User: What surface does the binder cover on this target, a cyanobacterial DUF2267 domain-containing protein?

Target sequence: MAGVTINDSQKDFLEQIMQKANFPDIYDARDTTVVVFRTMRDMMTTEASDRIEAAFSNDGIAKLWRDDNVIVRLLSRLRPPLKIESEVFMRRIAQEASVPKDVTPQGVVIAVFSTVRDELPSDIVKEISGYLPEGIKILWEQL

Starting binder, an 87-residue minibinder: SDDRFDEILRIAKQAIGEEAKKLGISPEKVKELRRELDEELKKLREEYKRAEGDEEAQYEVWYKLMDYVRKILQRIKELANERRRNQ

A model of the two together, with the target as the first chain:
Amino acid sequence: MAGVTINDSQKDFLEQIMQKANFPDIYDARDTTVVVFRTMRDMMTTEASDRIEAAFSNDGIAKLWRDDNVIVRLLSRLRPPLKIESEVFMRRIAQEASVPKDVTPQGVVIAVFSTVRDELPSDIVKEISGYLPEGIKILWEQL
Amino acid sequence: SDDRFDEILRIAKQAIGEEAKKLGISPEKVKELRRELDEELKKLREEYKRAEGDEEAQYEVWYKLMDYVRKILQRIKELANERRRNQ
């Protein structure tokens, strides 16, 4: 729990995700949201990731979007965007987020996607769709 | 092709070593971490070269690299906290 904080500007956003995905607490929702965002960012250029970050009017959500170890963020700016299959996307969520028994990886992705889309301009929502693998794109677009 | 991956390996190795020293990890532990790091990065480099011409396989190696960097940095942070608490 050390180093995990939720500021006031993040609480409403994370509470929606917690409720939609049936997380037992807001810190589980936060940790899992960060994993979803990191997996999305891995599929993007640095320029695209920066543009999406800047499109959030809520700075607290922008901080969740960019959240990662500082050295990893540096290295990620130097590597090419990754092509991640839908199956791999979901496996990474399931493994890295330590998803509780009553919470499914697909339910998590749907909860994060539906909640974050409400925080972004429509042109940015459309742009994000273009980076996602087909099975994940369907979840993004059909919410 | 290999230049970008090799450059990132070099930068990662340097940054991890500097982070361990900055956080007060003993010279003996830094040496141990460096040997482990060298071995793992060599494996990833060999895997990357074997994946030449296979874009999807190369993407998996990039993912493994970033994942390993996160894990070893977390381990370094935990070692640093443990040492500080015990002094």

Reply: It covers a greasy helical patch formed by the target's I71, V72, L75 and L78, continues along the loop from R79 to E85, and reaches the charged R38, D68, R92 and E96. The binder uses its first and third helices. All structures and binding effects here come from computation and are untested by experiment. Each step mutates the parent sequence, meaning the best binder so far.

User: Binder M66 lies against target L75 and R79. Is M to E at position 66 affinity-enhancing, affinity-reducing or affinity-neutral?

Reply: Affinity-neutral, by prediction, so the parent sequence stays. The glutamate forms a salt bridge with target R79 and a hydrogen bond with S76, but leaves L75 and sits near the like-charged D42. These changes may cancel.

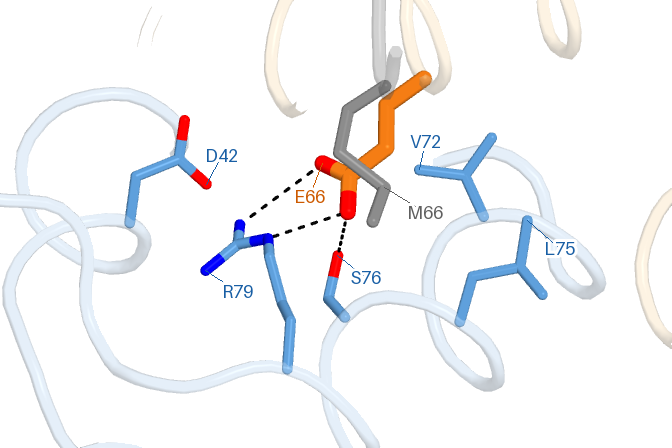
M to E at position 66 near target S76 and R79, with the old side chain gray, the new one orange and target residues blue. These views use one predicted model apiece and draw its polar contacts as dashes; a bond that most other predictions lack is treated as absent in the text.

User: Binder E19 touches target I71, and L73 touches N69 and I71. E to S at position 19, M to T at 66 and L to P at 73: good idea or bad?

Reply: Neither, really. Predicted binding holds steady, and the mutations are dropped. Positions 19 and 73 let go of target I71, while T66 hydrogen-bonds to R79. Binder R4 and E7 engage target L78, perhaps compensating.

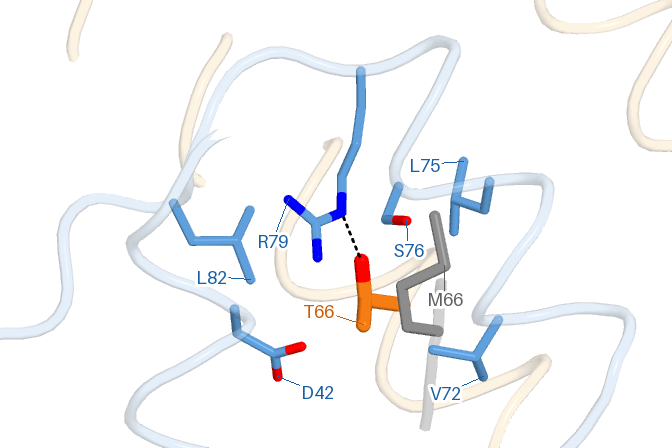
M to T at position 66, with target L75, R79 and L82.

User: Binder Y59 rests on target L82 and K83. How does Y to S at position 59 rank against the parent sequence?

Reply: Far above it in predicted binding, so this becomes the parent sequence. Serine keeps both neighbors and adds a hydrogen bond to the backbone of K83. A short hydroxyl side chain probably fits against this loop better than a bulky ring.

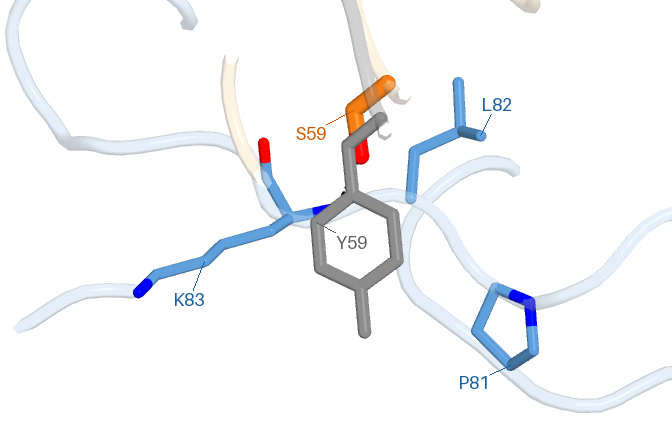
Y to S at position 59, beside target L82 and K83.

User: Binder V69 touches target V72 and L75, while R70 meets R38 and V72 and forms a salt bridge with D68. Do E to Q at position 19, V to L at 69 and R to I at 70 do anything to binding?

Reply: Yes, they weaken it greatly in the model. Q19 still reaches target I71, but L69 only grazes L75 and I70 keeps just V72. The missing salt bridge is a suspect, though the mutations are not separated.

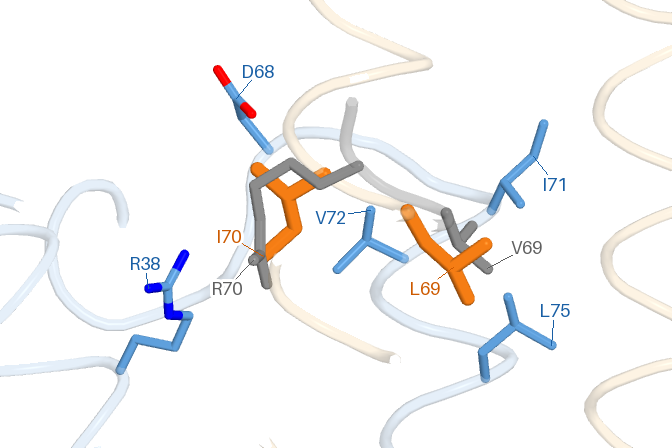
R to I at position 70 and V to L at 69, with target D68, V72 and L75.

User: Binder R4 skims target L78 to P80, and Y63 lies against R92 and hydrogen-bonds to E96. Would R to A at position 4, Y to V at 63 and V to T at 69 disrupt binding?

Reply: Yes, predicted binding is badly disrupted. A4 has no lasting contact, V63 loses target E96, and T69 loses L75. Shortening one side chain and making another polar plausibly loosens the third helix's grip.

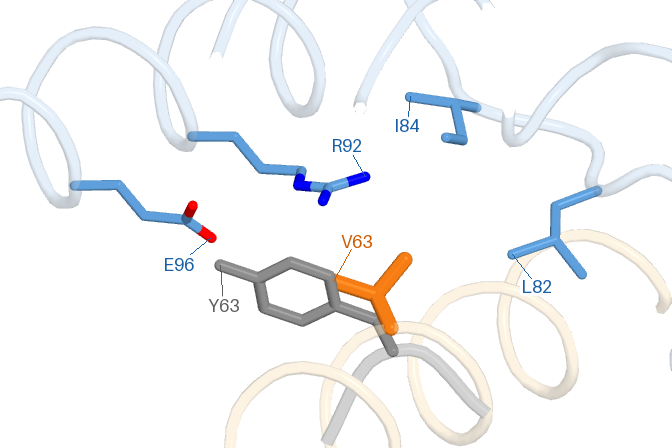
Y to V at position 63, with target R92 and E96.

User: How would you categorize R to E at position 4, E to M at 19 and R to H at 70? The originals meet the target around L78, I71 and D68, respectively.

Reply: Strongly affinity-reducing, as computed. E4 loses contact, M19 stays on target I71, and H70 hydrogen-bonds to R38 but gives up D68. Binder E60 also loses its salt bridge to target R92, suggesting a wider shift.

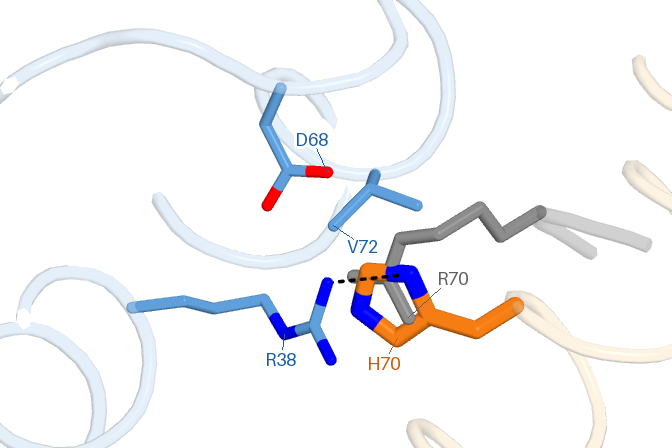
R to H at position 70, with target R38, D68 and V72.

User: Is R to W at position 70 alone, replacing the partner of target D68, a good idea or a bad one?

Reply: Bad idea; predicted binding drops sharply. Tryptophan retains only target V72, and the bridge from binder E60 to target R92 goes too. A large neutral ring apparently cannot stand in for arginine's charge and reach.

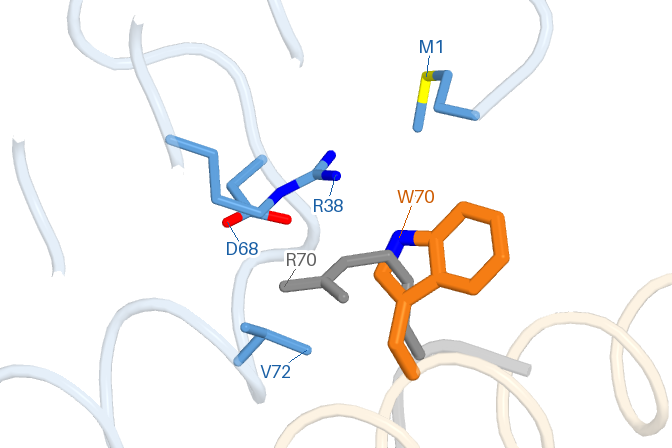
R to W at position 70, with target R38, D68 and V72.

User: And where does R to K at position 70, at that same D68 contact, rank?

Reply: Below the parent sequence in predicted binding, though the drop is smaller than with tryptophan. Lysine touches target V72 and remains near the positive R38, yet forms no bridge to D68. Charge alone seems insufficient; arginine's longer, forked tip probably matters.

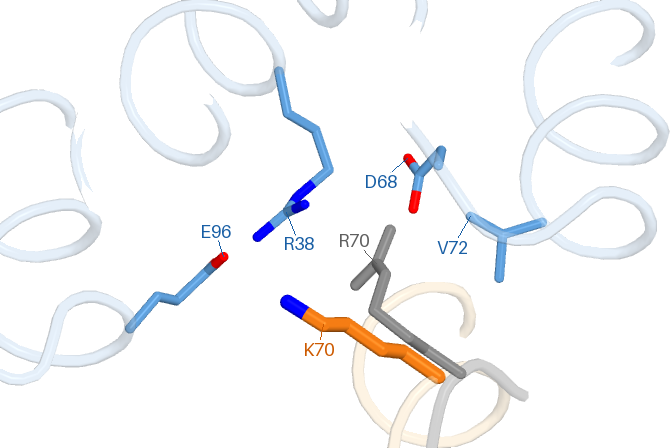
R to K at position 70, with target R38, D68 and V72.

User: Binder E56 sits near the like-charged target E85, Y63 bonds to E96, and R70 to D68. Do E to Q at position 56, Y to F at 63 and R to L at 70 affect binding?

Reply: Yes, it is predicted to weaken greatly. Q56 rests on target E85 without repulsion, but L70 cannot pair with D68. F63, lacking a hydroxyl, leaves E96 for D42, L82 and I84. Those lost polar links may outweigh the relief.

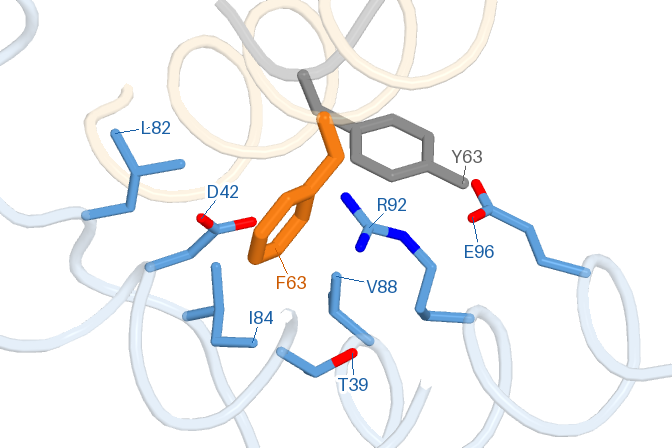
Y to F at position 63, among target D42, L82, I84, R92 and E96.

User: Binder R4 brushes target L78, E60 pairs with R91 and R92, and M66 covers V72, L75 and R79. Would R to L at position 4, E to R at 60 and M to Q at 66 be disruptive?

Reply: Yes, severely, according to the model. L4 makes only glancing contact, and Q66 trades target L75 for hydrogen bonds to D42, S76 and R79. R60 finds no partner, so reversing the charge opposite the target's arginines is a plausible cause.

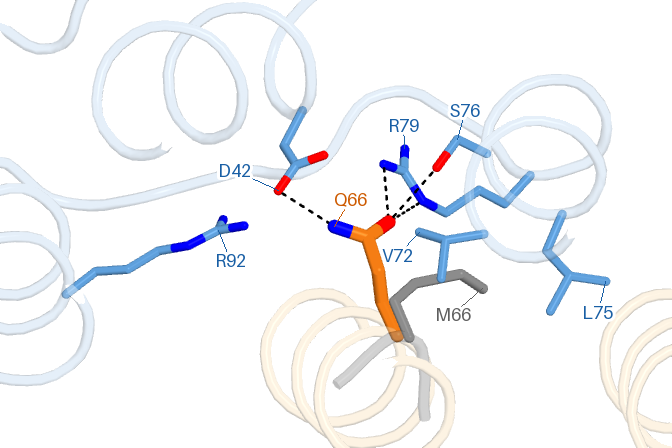
M to Q at position 66, with target D42, S76 and R79.

User: Categorize Y to Q at position 63, M to H at 66 and L to Q at 73. The originals' target partners include E96, L75 and N69, respectively.

Reply: Markedly affinity-reducing, by prediction. Each of those contacts disappears, and Q63 hardly reaches target R92. Making this much of the helix face polar probably costs too much packing.

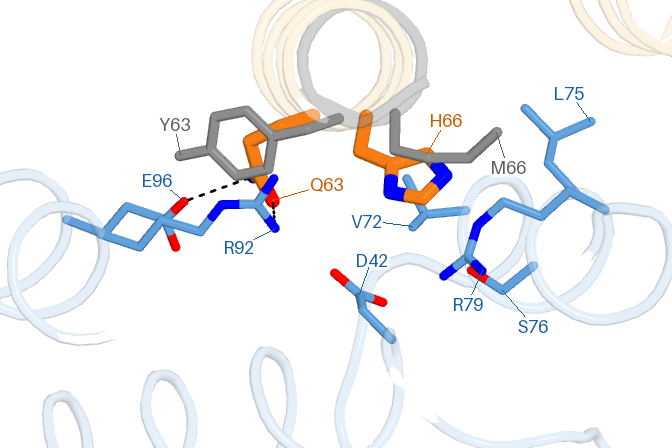
M to H at position 66 and Y to Q at 63, with target L75, R79, R92 and E96.

User: Binder E55 and S59 both meet target K83, and R70 holds D68. Good idea or bad: E to Q at position 55, S to I at 59 and R to Q at 70?

Reply: Bad idea; computed binding falls steeply. Q55 only brushes target K83, I59 loses the backbone hydrogen bond, and Q70 bonds to R38 while abandoning D68. The binder seems to lose its hold in separate places at once.

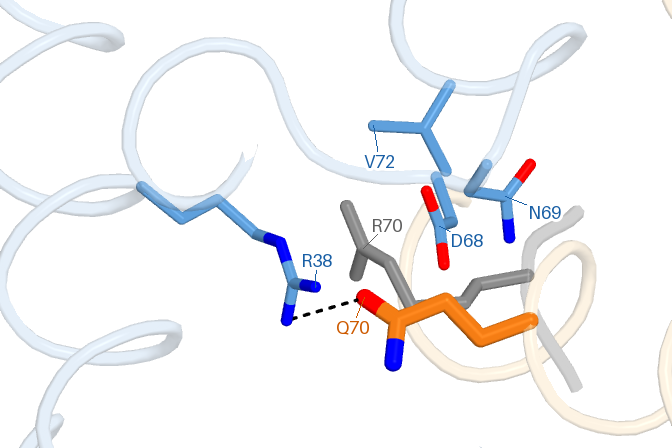
R to Q at position 70, with target R38 and D68.

User: Binder R4 skims target L78, A15 touches I71, and E56 faces E85. How do R to Q at position 4, A to L at 15 and E to Y at 56 rank?

Reply: Above the parent sequence in predicted binding, and they are carried forward. Q4 hydrogen-bonds to the backbone of target L78, L15 offers I71 a larger greasy surface, and Y56 lies along K83, I84 and E85 without the charge repulsion. Any of these could contribute.

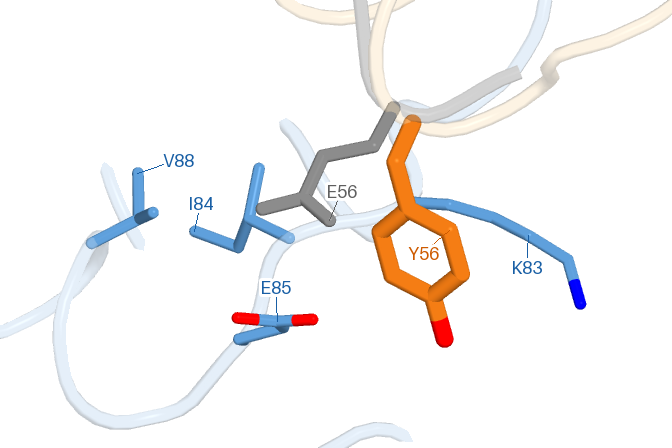
E to Y at position 56, along target K83, I84 and E85.

User: With binder Y56 on that loop, M66 on target L75 and R70 on D68, do Y to Q at position 56, M to F at 66 and R to D at 70 change anything?

Reply: Yes, modeled binding is far weaker. Q56 bonds to the backbone of target E85, and F66 keeps L75 and R79. D70, however, puts a negative charge beside D68, likely turning attraction into repulsion.

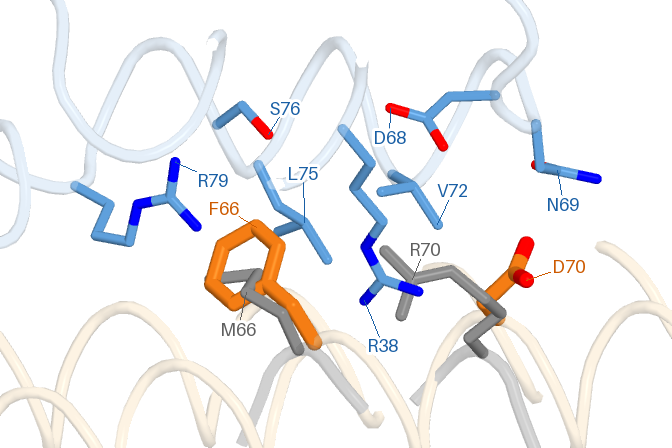
M to F at position 66 and R to D at 70, with target D68, L75 and R79.

User: Binder Q4 bonds to target L78, A12 touches L75, and Y56 spans K83 to E85. Would Q to E at position 4, A to M at 12 and Y to R at 56 disrupt binding?

Reply: Yes, heavily, in the prediction. R56 gains a salt bridge to target E85 but leaves K83 and I84, and E4 detaches. M12 stays on L75 while binder I11 loses it, possibly through crowding.

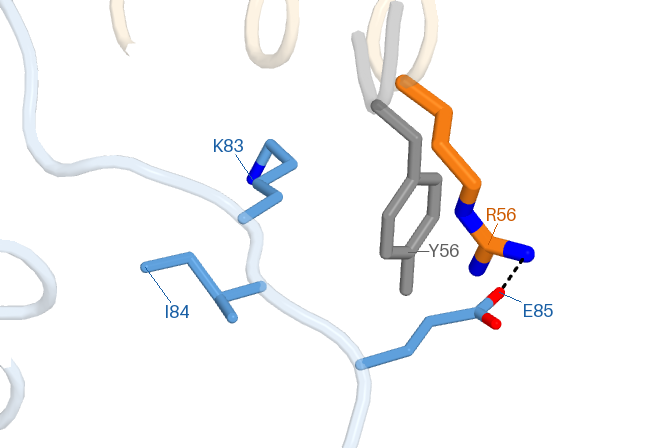
Y to R at position 56, with target K83, I84 and E85.

User: Which category fits A to R at position 12, S to D at 59 and Y to R at 63? The originals meet target L75, K83 and E96, respectively.

Reply: Strongly affinity-reducing, as predicted. The model cannot place this binder reliably, so its contacts are unknown. New charges facing a leucine and a loop backbone could be responsible, but that is conjecture.

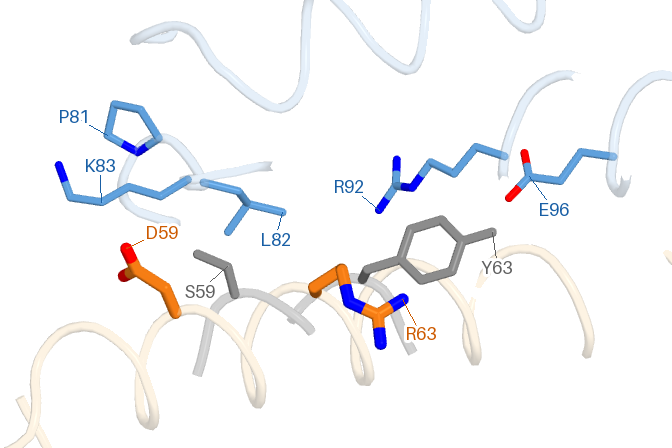
S to D at position 59 and Y to R at 63, with target K83, R92 and E96.

User: Binder I8 leans on target L78 and R79. Is I to V at position 8 a good idea or a bad one?

Reply: Neither; expected binding is about the same, and isoleucine stays. Valine touches target L75 and L78, so a slightly smaller hydrophobic residue seems to serve equally well.

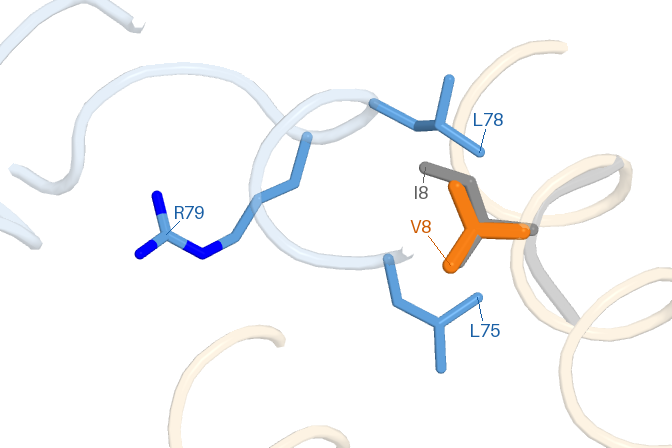
I to V at position 8, with target L75, L78 and R79.

User: Binder Y63 meets target R92 and E96, R70 meets D68, and L73 meets N69 and I71. Where do Y to R at position 63, R to E at 70 and L to M at 73 rank?

Reply: Far below the parent sequence in predicted binding. R63 pairs with target E96 but sits against the like-charged R92, E70 hardly engages, and M73 keeps only I71. Mismatched charges probably outweigh the new bridge.

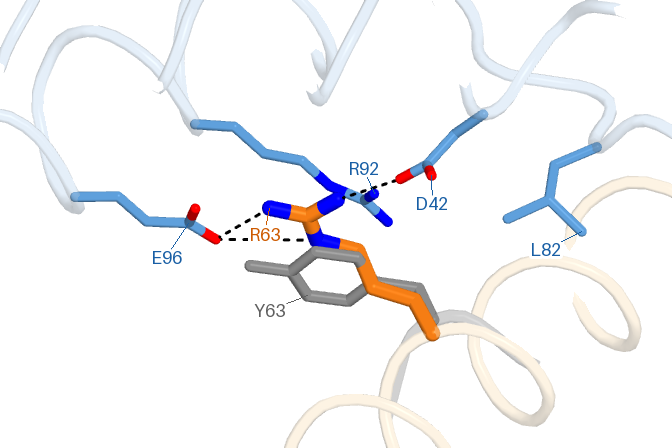
Y to R at position 63, with target R92 and E96.

User: Binder K29, on the second helix, has no lasting target contact. Does K to Q at position 29 do anything to binding?

Reply: Not really; it is predicted to be neutral and is not kept. Glutamine also stays clear of the target. A salt bridge from binder E55 to target K83 disappears, which the local contacts do not explain.

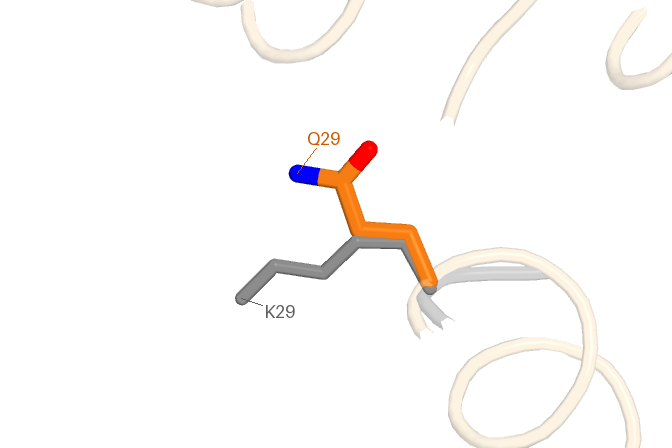
K to Q at position 29, with no target residue near enough to draw.

User: Which design is best overall?

Reply: The one combining Y to S at position 59, R to Q at 4, A to L at 15 and E to Y at 56. Its interface is confidently modeled, and it is predicted to bind far better than the start.

Final binder: SDDQFDEILRIAKQLIGEEAKKLGISPEKVKELRRELDEELKKLREEYKRAEGDEYAQSEVWYKLMDYVRKILQRIKELANERRRNQ

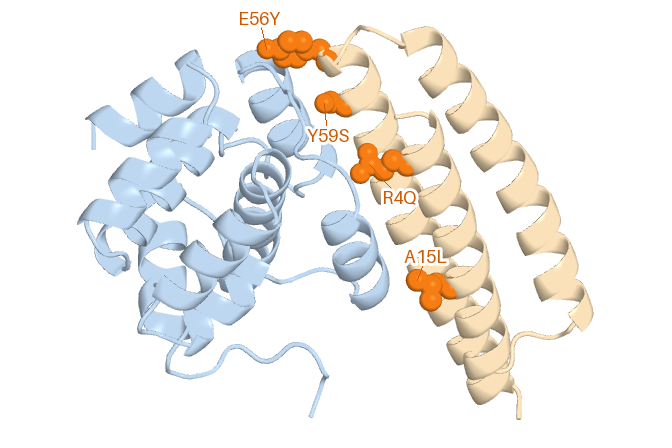
The whole final complex, with the target pale blue, the binder pale orange and side chains that differ from the start as orange spheres.

User: What does this target want from a binder?

Reply: The predictions favor serine at binder position 59, against the backbone of target K83, and arginine at 70, reaching D68. Single mutations support both, and even lysine falls short at 70.

Evidence from grouped mutations is less certain, but favors tyrosine at 63 for target R92 and E96, glutamate at 60 for R92, and the combination of Q4, L15 and Y56. In the final model, binder I8, I11, A12, L15, V69 and L73 cover the greasy helix with hydrophobic side chains, while W62 lies on the following loop. Positions 8 and 66 tolerate some change.

The predictions argue against replacing R70, putting bulk at 59, reversing the charge at 60, or trading broad packing for an isolated salt bridge.